# Mutations in a minibinder against restriction alleviation protein Lar

The target is restriction alleviation protein Lar, from Actinomycetes.

Target sequence: MTLLPAVRSRDEADLYLELHPCPRCGSMEATWEEAPTAQGTRPAYRYSGHCADCGDRREFVFALPEGQPAPAAPGPHPTTRFGGPQPSALLDPGEWLLVADWCGEASEVAERQGDDAEAADLRWTAVAAMEEVRKFVPAGGDVIPESAFWSTRGRTVYQRDPGRFRRRRLEVIRDFYLNDMPWSPS

Starting binder sequence: RLIREMMDAIDGYLNKAQKKFVYRALFKARFNSLGDPEESIKAGRKVDEKFSPDVKAKGEAVIARWKASQ

The predicted pose of the binder on its target:
């Protein structure tokens, strides 16, 4: 059993599960049982179940911050839904950028199909993912360093276009997603 | 792009929840394959065949058209 890095929120855990379909058959469908657990004295949280299509056992065990029995509920603002303020330990900045790209494209599909609520949710998720990428910009810096890309997938994204990971580029993309959304007046 | 065209082709054959399932599956496959078109095609075929022969046929027509345009 492999302990994953600390998960910052329930939404981050759920995203991680969604991004890792069944390795045997590619199914996205599983029923998950959730339970607190431990690795020695370290608190952890287990998602376990079986693939709905092929029956293979599925399991994810996330580390938890000390004193937490479960991943935290998301904060009240949709842009901080994945947790923080620290950068993710589960997905690197290249992977978060792919999530943002994915959500931006999916929102357009949902909009064309008349699913305005889903389209809005996906656009807010794209903004939240862009905020996750931005968290990797060092304090006082203006670019995410290559050393921040720890995954094969993230390094590939970086190498294809390193300029995407400059603060100004990230802010332009985030603002693009924000400008297309109605904001609820107070 | 290929995913958008596949969703357009099946628009009339699936309800809202089914369409949501399909495009989430297709975009997740894109995340894992870094946009490799063959992996997106595999995911599209797998998802389409869960529904009906008509959905599968529409998906194959989109794939054929896309490959001819490459």
């Amino acid at each position: 059993m492999t302990l994953l890095p600390a998960v910052r929120s329930r939404d981050e855990a759920d995203l991680y599960l969604e991004l890792h379909p069944c390795p045997r058959c590619g199914s996205m469908e599983a029923t998950w049982e959730e339970a607190p657990t431990a690795q020695g004295t370290r608190p952890a949280y287990r998602y376990s179940g079986h693939c709905a299509d092929c029956g293979d056992r599925r399991e994810f065990v996330f580390a938890l911050p000390e004193g937490q029995p479960a991943p935290a509920a998301p904060g009240p603002h949709p842009t901080t839904r994945f947790g923080g303020p620290q950068p993710s330990a589960l997905l690197d900045p290249g992977e978060w950028l792919l999530v943002a790209d994915w959500c931006g494209e999916a929102s357009e599909v949902a909009e064309r199909q008349g699913d305005d609520a889903e389209a809005a949710d996906l656009r807010w998720t794209a903004v939240a993912a862009m905020e996750e990428v931005r968290k990797f910009v060092p304090a006082g810096g203006d670019v995410i360093p290559e050393s921040a890309f720890w995954s094969t997938r993230g390094r590939t994204v970086y190498q294809r276009d390193p300029g995407r990971f400059r603060r100004r580029r990230l802010e332009v993309i985030r603002d693009f997603y924000l400008n297309d959304m109605p904001w609820s007046p107070s | 792009r290929l995913i958008r065209e596949m969703m357009d082709a099946i628009d009339g054959y699936l309800n809202k929840a089914q369409k949501k399932f399909v495009y989430r599956a297709l975009f997740k496959a894109r995340f894992n394959s870094l946009g490799d078109p063959e992996e997106s095609i595999k995911a599209g075929r797998k998802v389409d065949e869960k529904f009906s022969p008509d959905v599968k046929a529409k998906g194959e027509a989109v794939i054929a058209r896309w490959k001819a345009s490459q």

All structures and binding outcomes here are predictions from a modeled interface, not measurements.

## Step 1: Arg24 to Leu and Phe27 to Gln

The starting design is the first template, the running best against which a variant is judged. In its second helix, Arg24 becomes Leu and Phe27 becomes Gln. The arginine forms salt bridges with target Glu18 and Glu118, while the phenylalanine lies against target Trp102, Glu105, Ala106 and Val109.

Predicted affinity falls, and the template stands. The variant cannot be placed reliably on the target. Losing either the charge pairing or the aromatic packing could be responsible.

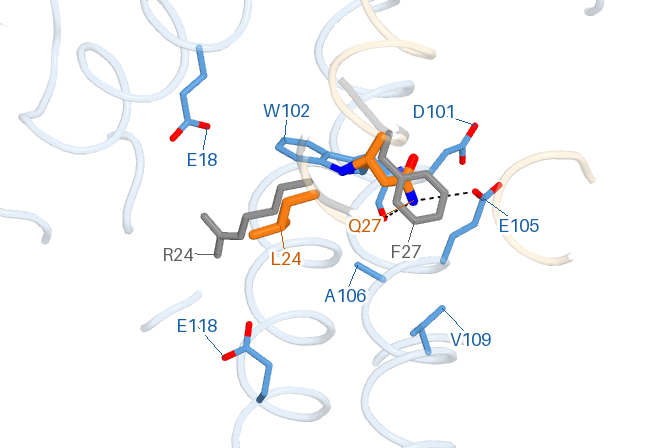
Arg24 to Leu and Phe27 to Gln near target Glu18, Trp102 and Glu118, with old side chains gray, new ones orange and target residues blue. Only one of the repeated predictions is pictured each time, with dashes for its possible hydrogen bonds; the text follows the consensus of the predictions, so the two can differ.

## Step 2: Ile3 to Tyr

Ile3, in the binder's first helix, has no consistent target contact and becomes Tyr.

The mutation lowers predicted affinity and is set aside. No dependable bound structure emerges, so contacts cannot explain the loss.

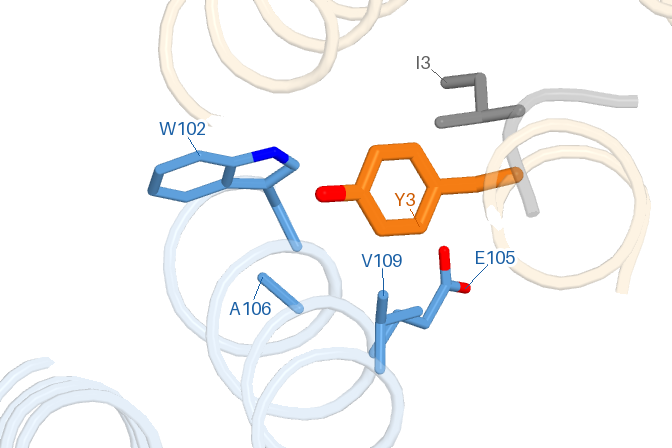
Ile3 to Tyr beside target Trp102, Glu105, Ala106 and Val109.

## Step 3: Asp11 to Gly and Lys28 to Gln

Binder Asp11, which grazes target Gln113 from the first helix, becomes Gly. In the second helix, Gln replaces Lys28, which hydrogen-bonds to the backbone of target Glu18 and rests against that residue, Pro21 and Met28.

Predicted affinity rises sharply, and both mutations enter the template. Gln28 keeps the hydrogen bond and most of the packing, while Gly11 remains peripheral. Binder Ile3 now reaches target Trp102 and Val109, and the backbone of binder Met7 bonds to target Gln113, although some second-helix contacts disappear. The binder appears to settle differently, but neither mutation can be credited alone.

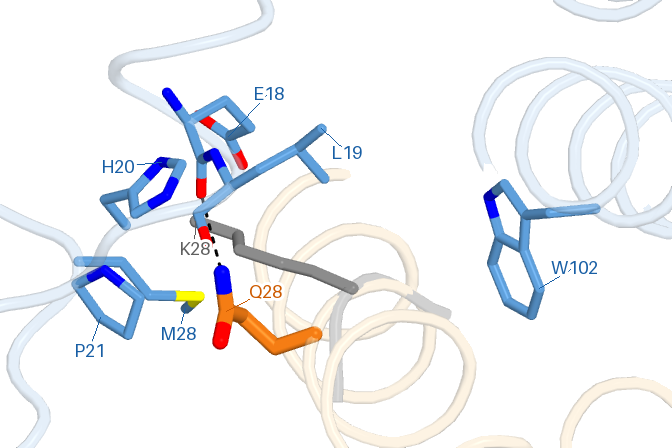
Lys28 to Gln near target Glu18, Pro21 and Met28.

## Step 4: Gly11 to Arg

The binder's new Gly11, only just in reach of target Gln113, becomes Arg.

A steep fall in predicted affinity follows, so glycine stays. The modeled placement is uncertain, but a long cationic side chain may crowd this edge or repel target Arg112.

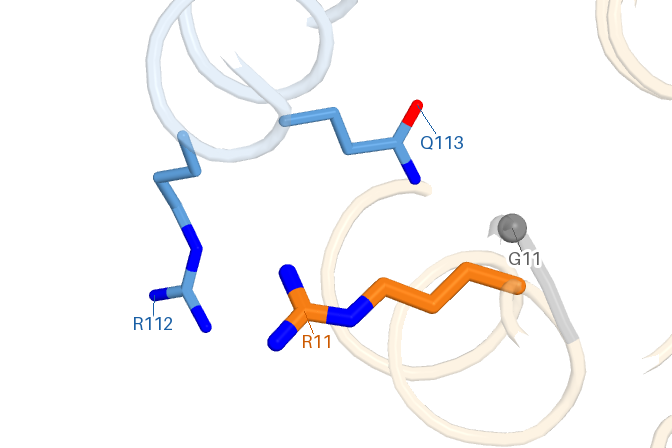
Gly11 to Arg beside target Arg112 and Gln113.

## Step 5: Asp8 to Tyr and Tyr23 to Trp

Binder Asp8, salt-bridged from the first helix to target Arg112, becomes Tyr. Tyr23, touching target Ala110 from the second helix, becomes Trp.

Predicted affinity falls a long way, and neither is kept. There is no trustworthy complex to inspect, though the removed charge and the added bulk are both plausible causes.

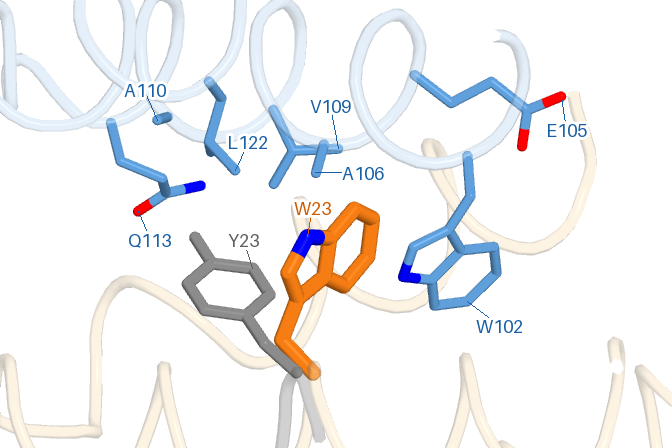
Tyr23 to Trp among target Trp102, Ala106, Ala110 and Leu122.

## Step 6: Ala25 to Phe and Leu26 to Gln

In the binder's second helix, Phe replaces Ala25, which touches target Met28, and Gln replaces Leu26, which touches target Trp102.

The template is retained, as predicted affinity falls heavily. Both new residues keep those partners, while binder Lys46 loses a hydrogen bond to the backbone of target Gly26. A polar amide may cover the tryptophan poorly, or the phenyl ring may displace the helix.

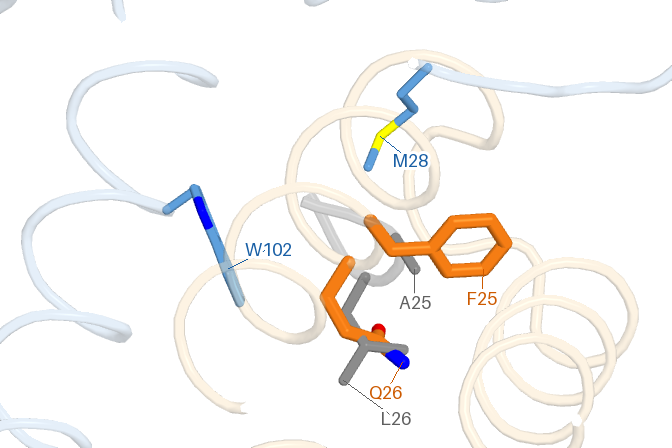
Ala25 to Phe and Leu26 to Gln with target Met28 and Trp102.

## Step 7: Leu34 to Glu

Leu34, a binder loop residue lying against target Leu98, Arg153 and Thr156, becomes Glu.

Predicted affinity is essentially unchanged, and leucine remains. The glutamate finds no lasting partner, which suggests that this loop's packing contributes little.

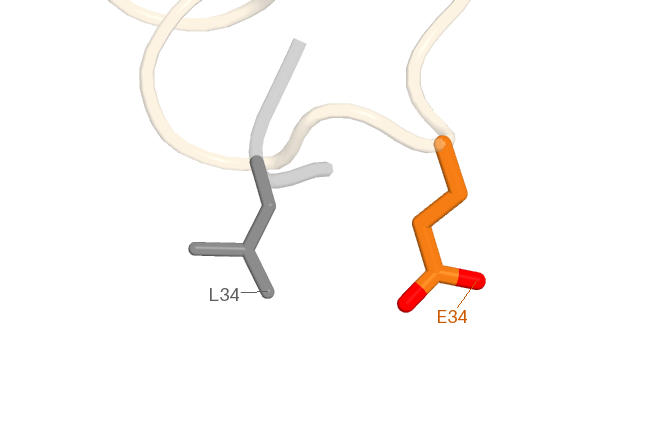
Leu34 to Glu, with the old binder overlaid on the new pose and no target residue close enough to draw.

## Step 8: Arg1 to Ser

At the binder's N-terminus, Ser replaces Arg1, which only brushes target Glu105.

This brings a large rise in predicted affinity, and Ser1 joins the template. It hydrogen-bonds to target Glu105, while binder Tyr23 gains packing against target Ala106 and Val109 and a bond to the Ala110 backbone. A short hydroxyl side chain is probably easier to fix in place than a flexible arginine, despite the latter's complementary charge.

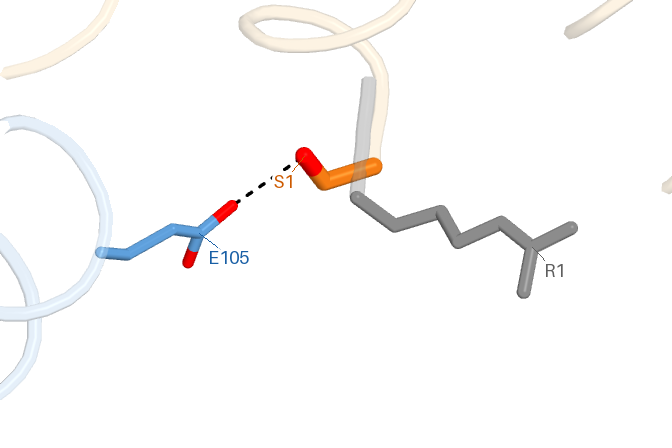
Arg1 to Ser beside target Glu105.

## Step 9: Phe27 to Ile

Binder Phe27 becomes Ile. In the current template, its ring sits among target Leu15, Glu18, Leu19, Val99 and Trp102.

Predicted affinity falls, so phenylalanine is retained. Isoleucine touches target Trp102, Cys103 and Ala106 instead. It is also hydrophobic, but seems too short to span the two target helices as the ring does.

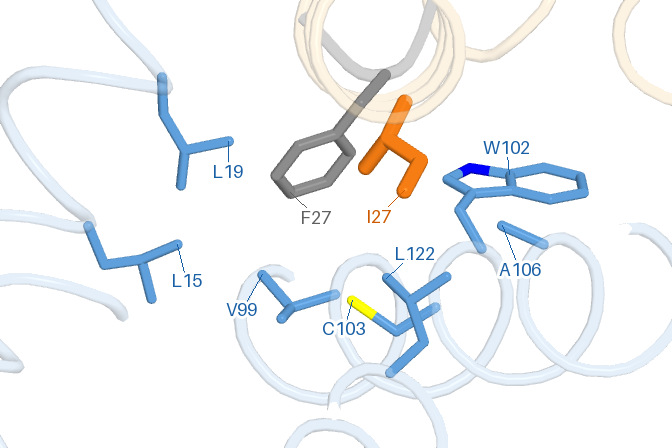
Phe27 to Ile among target Leu15, Leu19, Val99 and Trp102.

## Step 10: Tyr23 to Trp and Arg24 to Asn

Binder Tyr23, lying along target Ala106, Val109 and Ala110, becomes Trp. Its neighbor Arg24, which pairs with target Glu18 and Glu29 and bonds to the Met28 backbone, becomes Asn.

Together they lower predicted affinity and are discarded. Trp23 meets target Trp102, Ala106 and Leu122 but lacks tyrosine's backbone hydrogen bond, and Asn24 merely touches target Met28. The lost polar interactions probably outweigh the new packing.

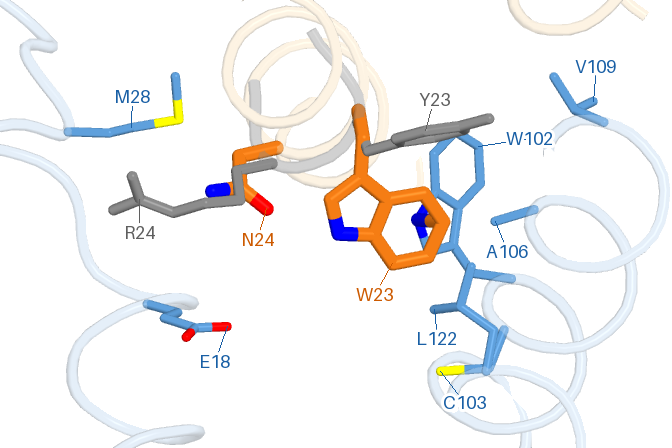
Tyr23 to Trp and Arg24 to Asn near target Glu18, Met28, Trp102 and Leu122.

## Step 11: Arg24 to Tyr and Leu26 to Val

Tyr replaces binder Arg24, the partner of target Glu18 and Glu29, and Val replaces binder Leu26, which leans on target Trp102.

Predicted affinity falls sharply, leaving the template unchanged. Tyr24 lies against target Glu18 and Met28 without salt bridges, and Val26 still reaches the tryptophan. Every replacement of Arg24 so far accompanies a loss, consistent with a need for positive charge, although none is tested alone.

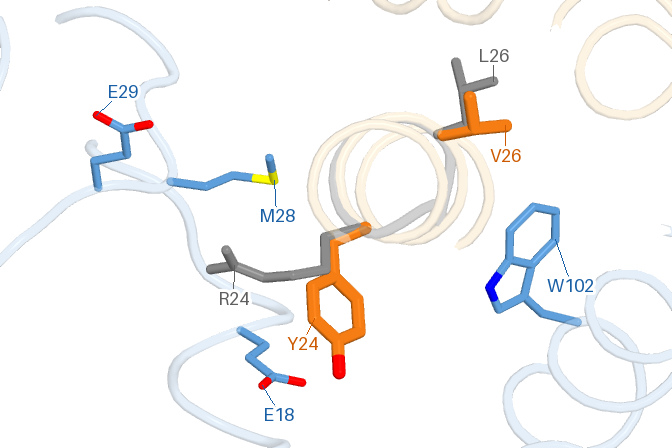
Arg24 to Tyr and Leu26 to Val with target Glu18, Met28, Glu29 and Trp102.

## Step 12: Ile3 to Tyr and Asp48 to Leu

Binder Ile3, now touching target Trp102, Glu105 and Val109, becomes Tyr. Asp48, a third-helix residue with no stable target contact, becomes Leu.

Predicted affinity rises, and both are carried forward. Tyr3 covers target Trp102, Ala106 and Val109, and binder Tyr23 shifts its hydrogen bond to target Trp102. Leu48 remains outside the interface. The contrast with step 2 may mean that tyrosine helps only once position 3 lies against the target, but an indirect effect of Leu48 cannot be excluded.

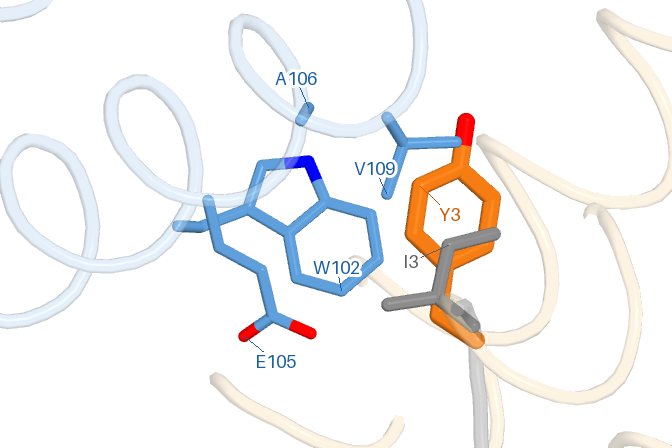
Ile3 to Tyr with target Trp102, Glu105, Ala106 and Val109.

## Step 13: Ser1 to Tyr and Met7 to Asn

Binder Ser1, hydrogen-bonded to target Glu105, becomes Tyr. Met7, resting on target Val109 and Gln113 from the first helix, becomes Asn.

The pair is dropped because predicted affinity falls. Tyr1 preserves the bond, and Asn7 touches target Val109 and bonds to Gln113, but binder Leu26 leaves target Trp102. Reduced nonpolar packing may account for the decline.

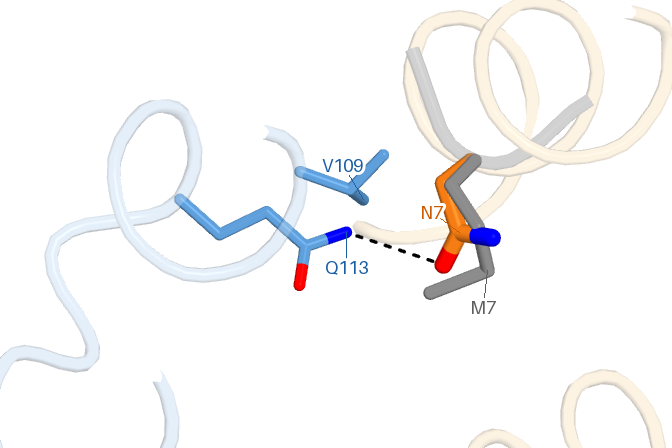
Met7 to Asn beside target Val109 and Gln113.

## Step 14: Asp8 to Glu and Arg30 to Lys

Binder Asp8, paired with target Arg112, becomes Glu. In the second helix, Lys replaces Arg30, which lies against target Trp102 and pairs with Glu105.

Predicted affinity holds about level, and the template stands. Glu8 preserves its salt bridge, whereas Lys30 keeps only the packing. A new bridge from binder Arg4 to target Glu108 may compensate.

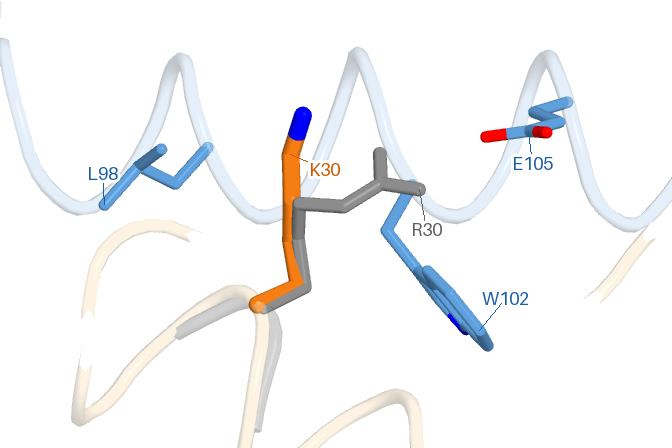
Arg30 to Lys near target Leu98, Trp102 and Glu105.

## Step 15: Phe21 to Leu and Leu26 to Ile

In the binder's second helix, Phe21 becomes Leu and Leu26 becomes Ile. The original residues touch target Glu29 and Trp102, respectively.

There is little change in predicted affinity, and neither is adopted. Both contacts persist, suggesting that similar hydrophobic side chains can serve here.

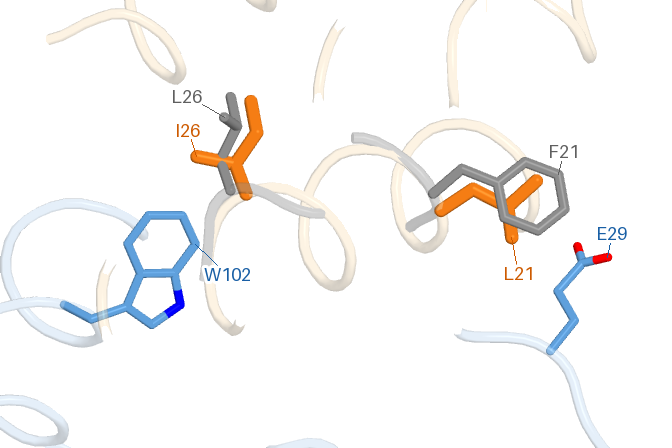
Phe21 to Leu and Leu26 to Ile with target Glu29 and Trp102.

## Step 16: Tyr3 to Phe and Gln28 to Met

Binder Tyr3, over target Trp102, Ala106 and Val109, becomes Phe. Binder Gln28, against target Met28, becomes Met.

Predicted affinity falls, and both are rejected. Phe3 adds contact with target Glu105, and the new methionine with target Leu19 and Pro21. However, binder Tyr23 loses its hydrogen bond and packing with target Trp102, which may cost more than the additions supply.

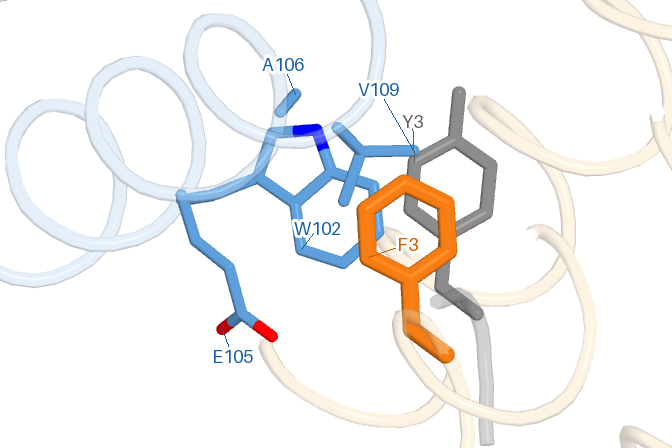
Tyr3 to Phe beside target Trp102, Glu105, Ala106 and Val109.

## The final design and what the target favors

The best design comes from step 12, with predicted affinity far above that of the start. It carries Ser1, Tyr3, Gly11, Gln28 and Leu48.

Final sequence: SLYREMMDAIGGYLNKAQKKFVYRALFQARFNSLGDPEESIKAGRKVLEKFSPDVKAKGEAVIARWKASQ

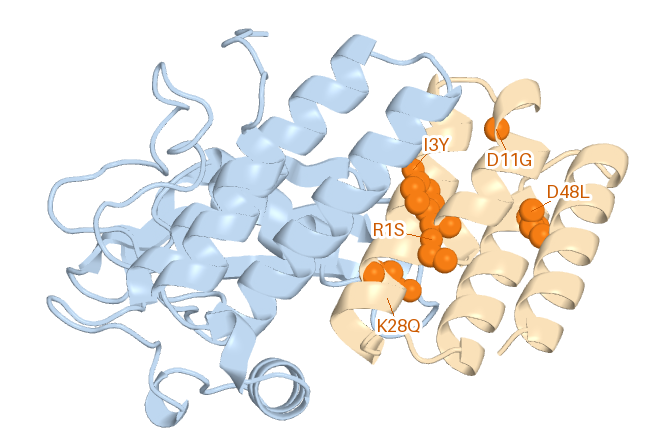
The final complex, with the target pale blue, the binder pale orange and side chains that differ from the start as orange spheres.

The predictions favor a binder that surrounds target Trp102 with aromatic and nonpolar groups: Tyr3, a hydrogen-bonding Tyr23, Leu or Ile at position 26, and Phe27 reaching across to target Leu15 and Leu19. Binder Met7 extends this surface to target Val109. Binder Phe31 and Asn32 engage target Leu19 and Arg153, though no mutation tests them.

Around this core, the favored binder has a positive residue at position 24 for target Glu29, an acid at 8 for target Arg112, and a small hydrogen-bond donor at 1 for target Glu105. Gly11 and Gln28 are favored as a pair, while positions 21, 30 and 34 appear more tolerant.

The predictions argue against arginine at binder position 11 and isoleucine at 27. Less certainly, since the mutations come in pairs, they disfavor removing the charges at 8 and 24, adding bulk at 23 or 25, and placing polar amides at 7 or 26.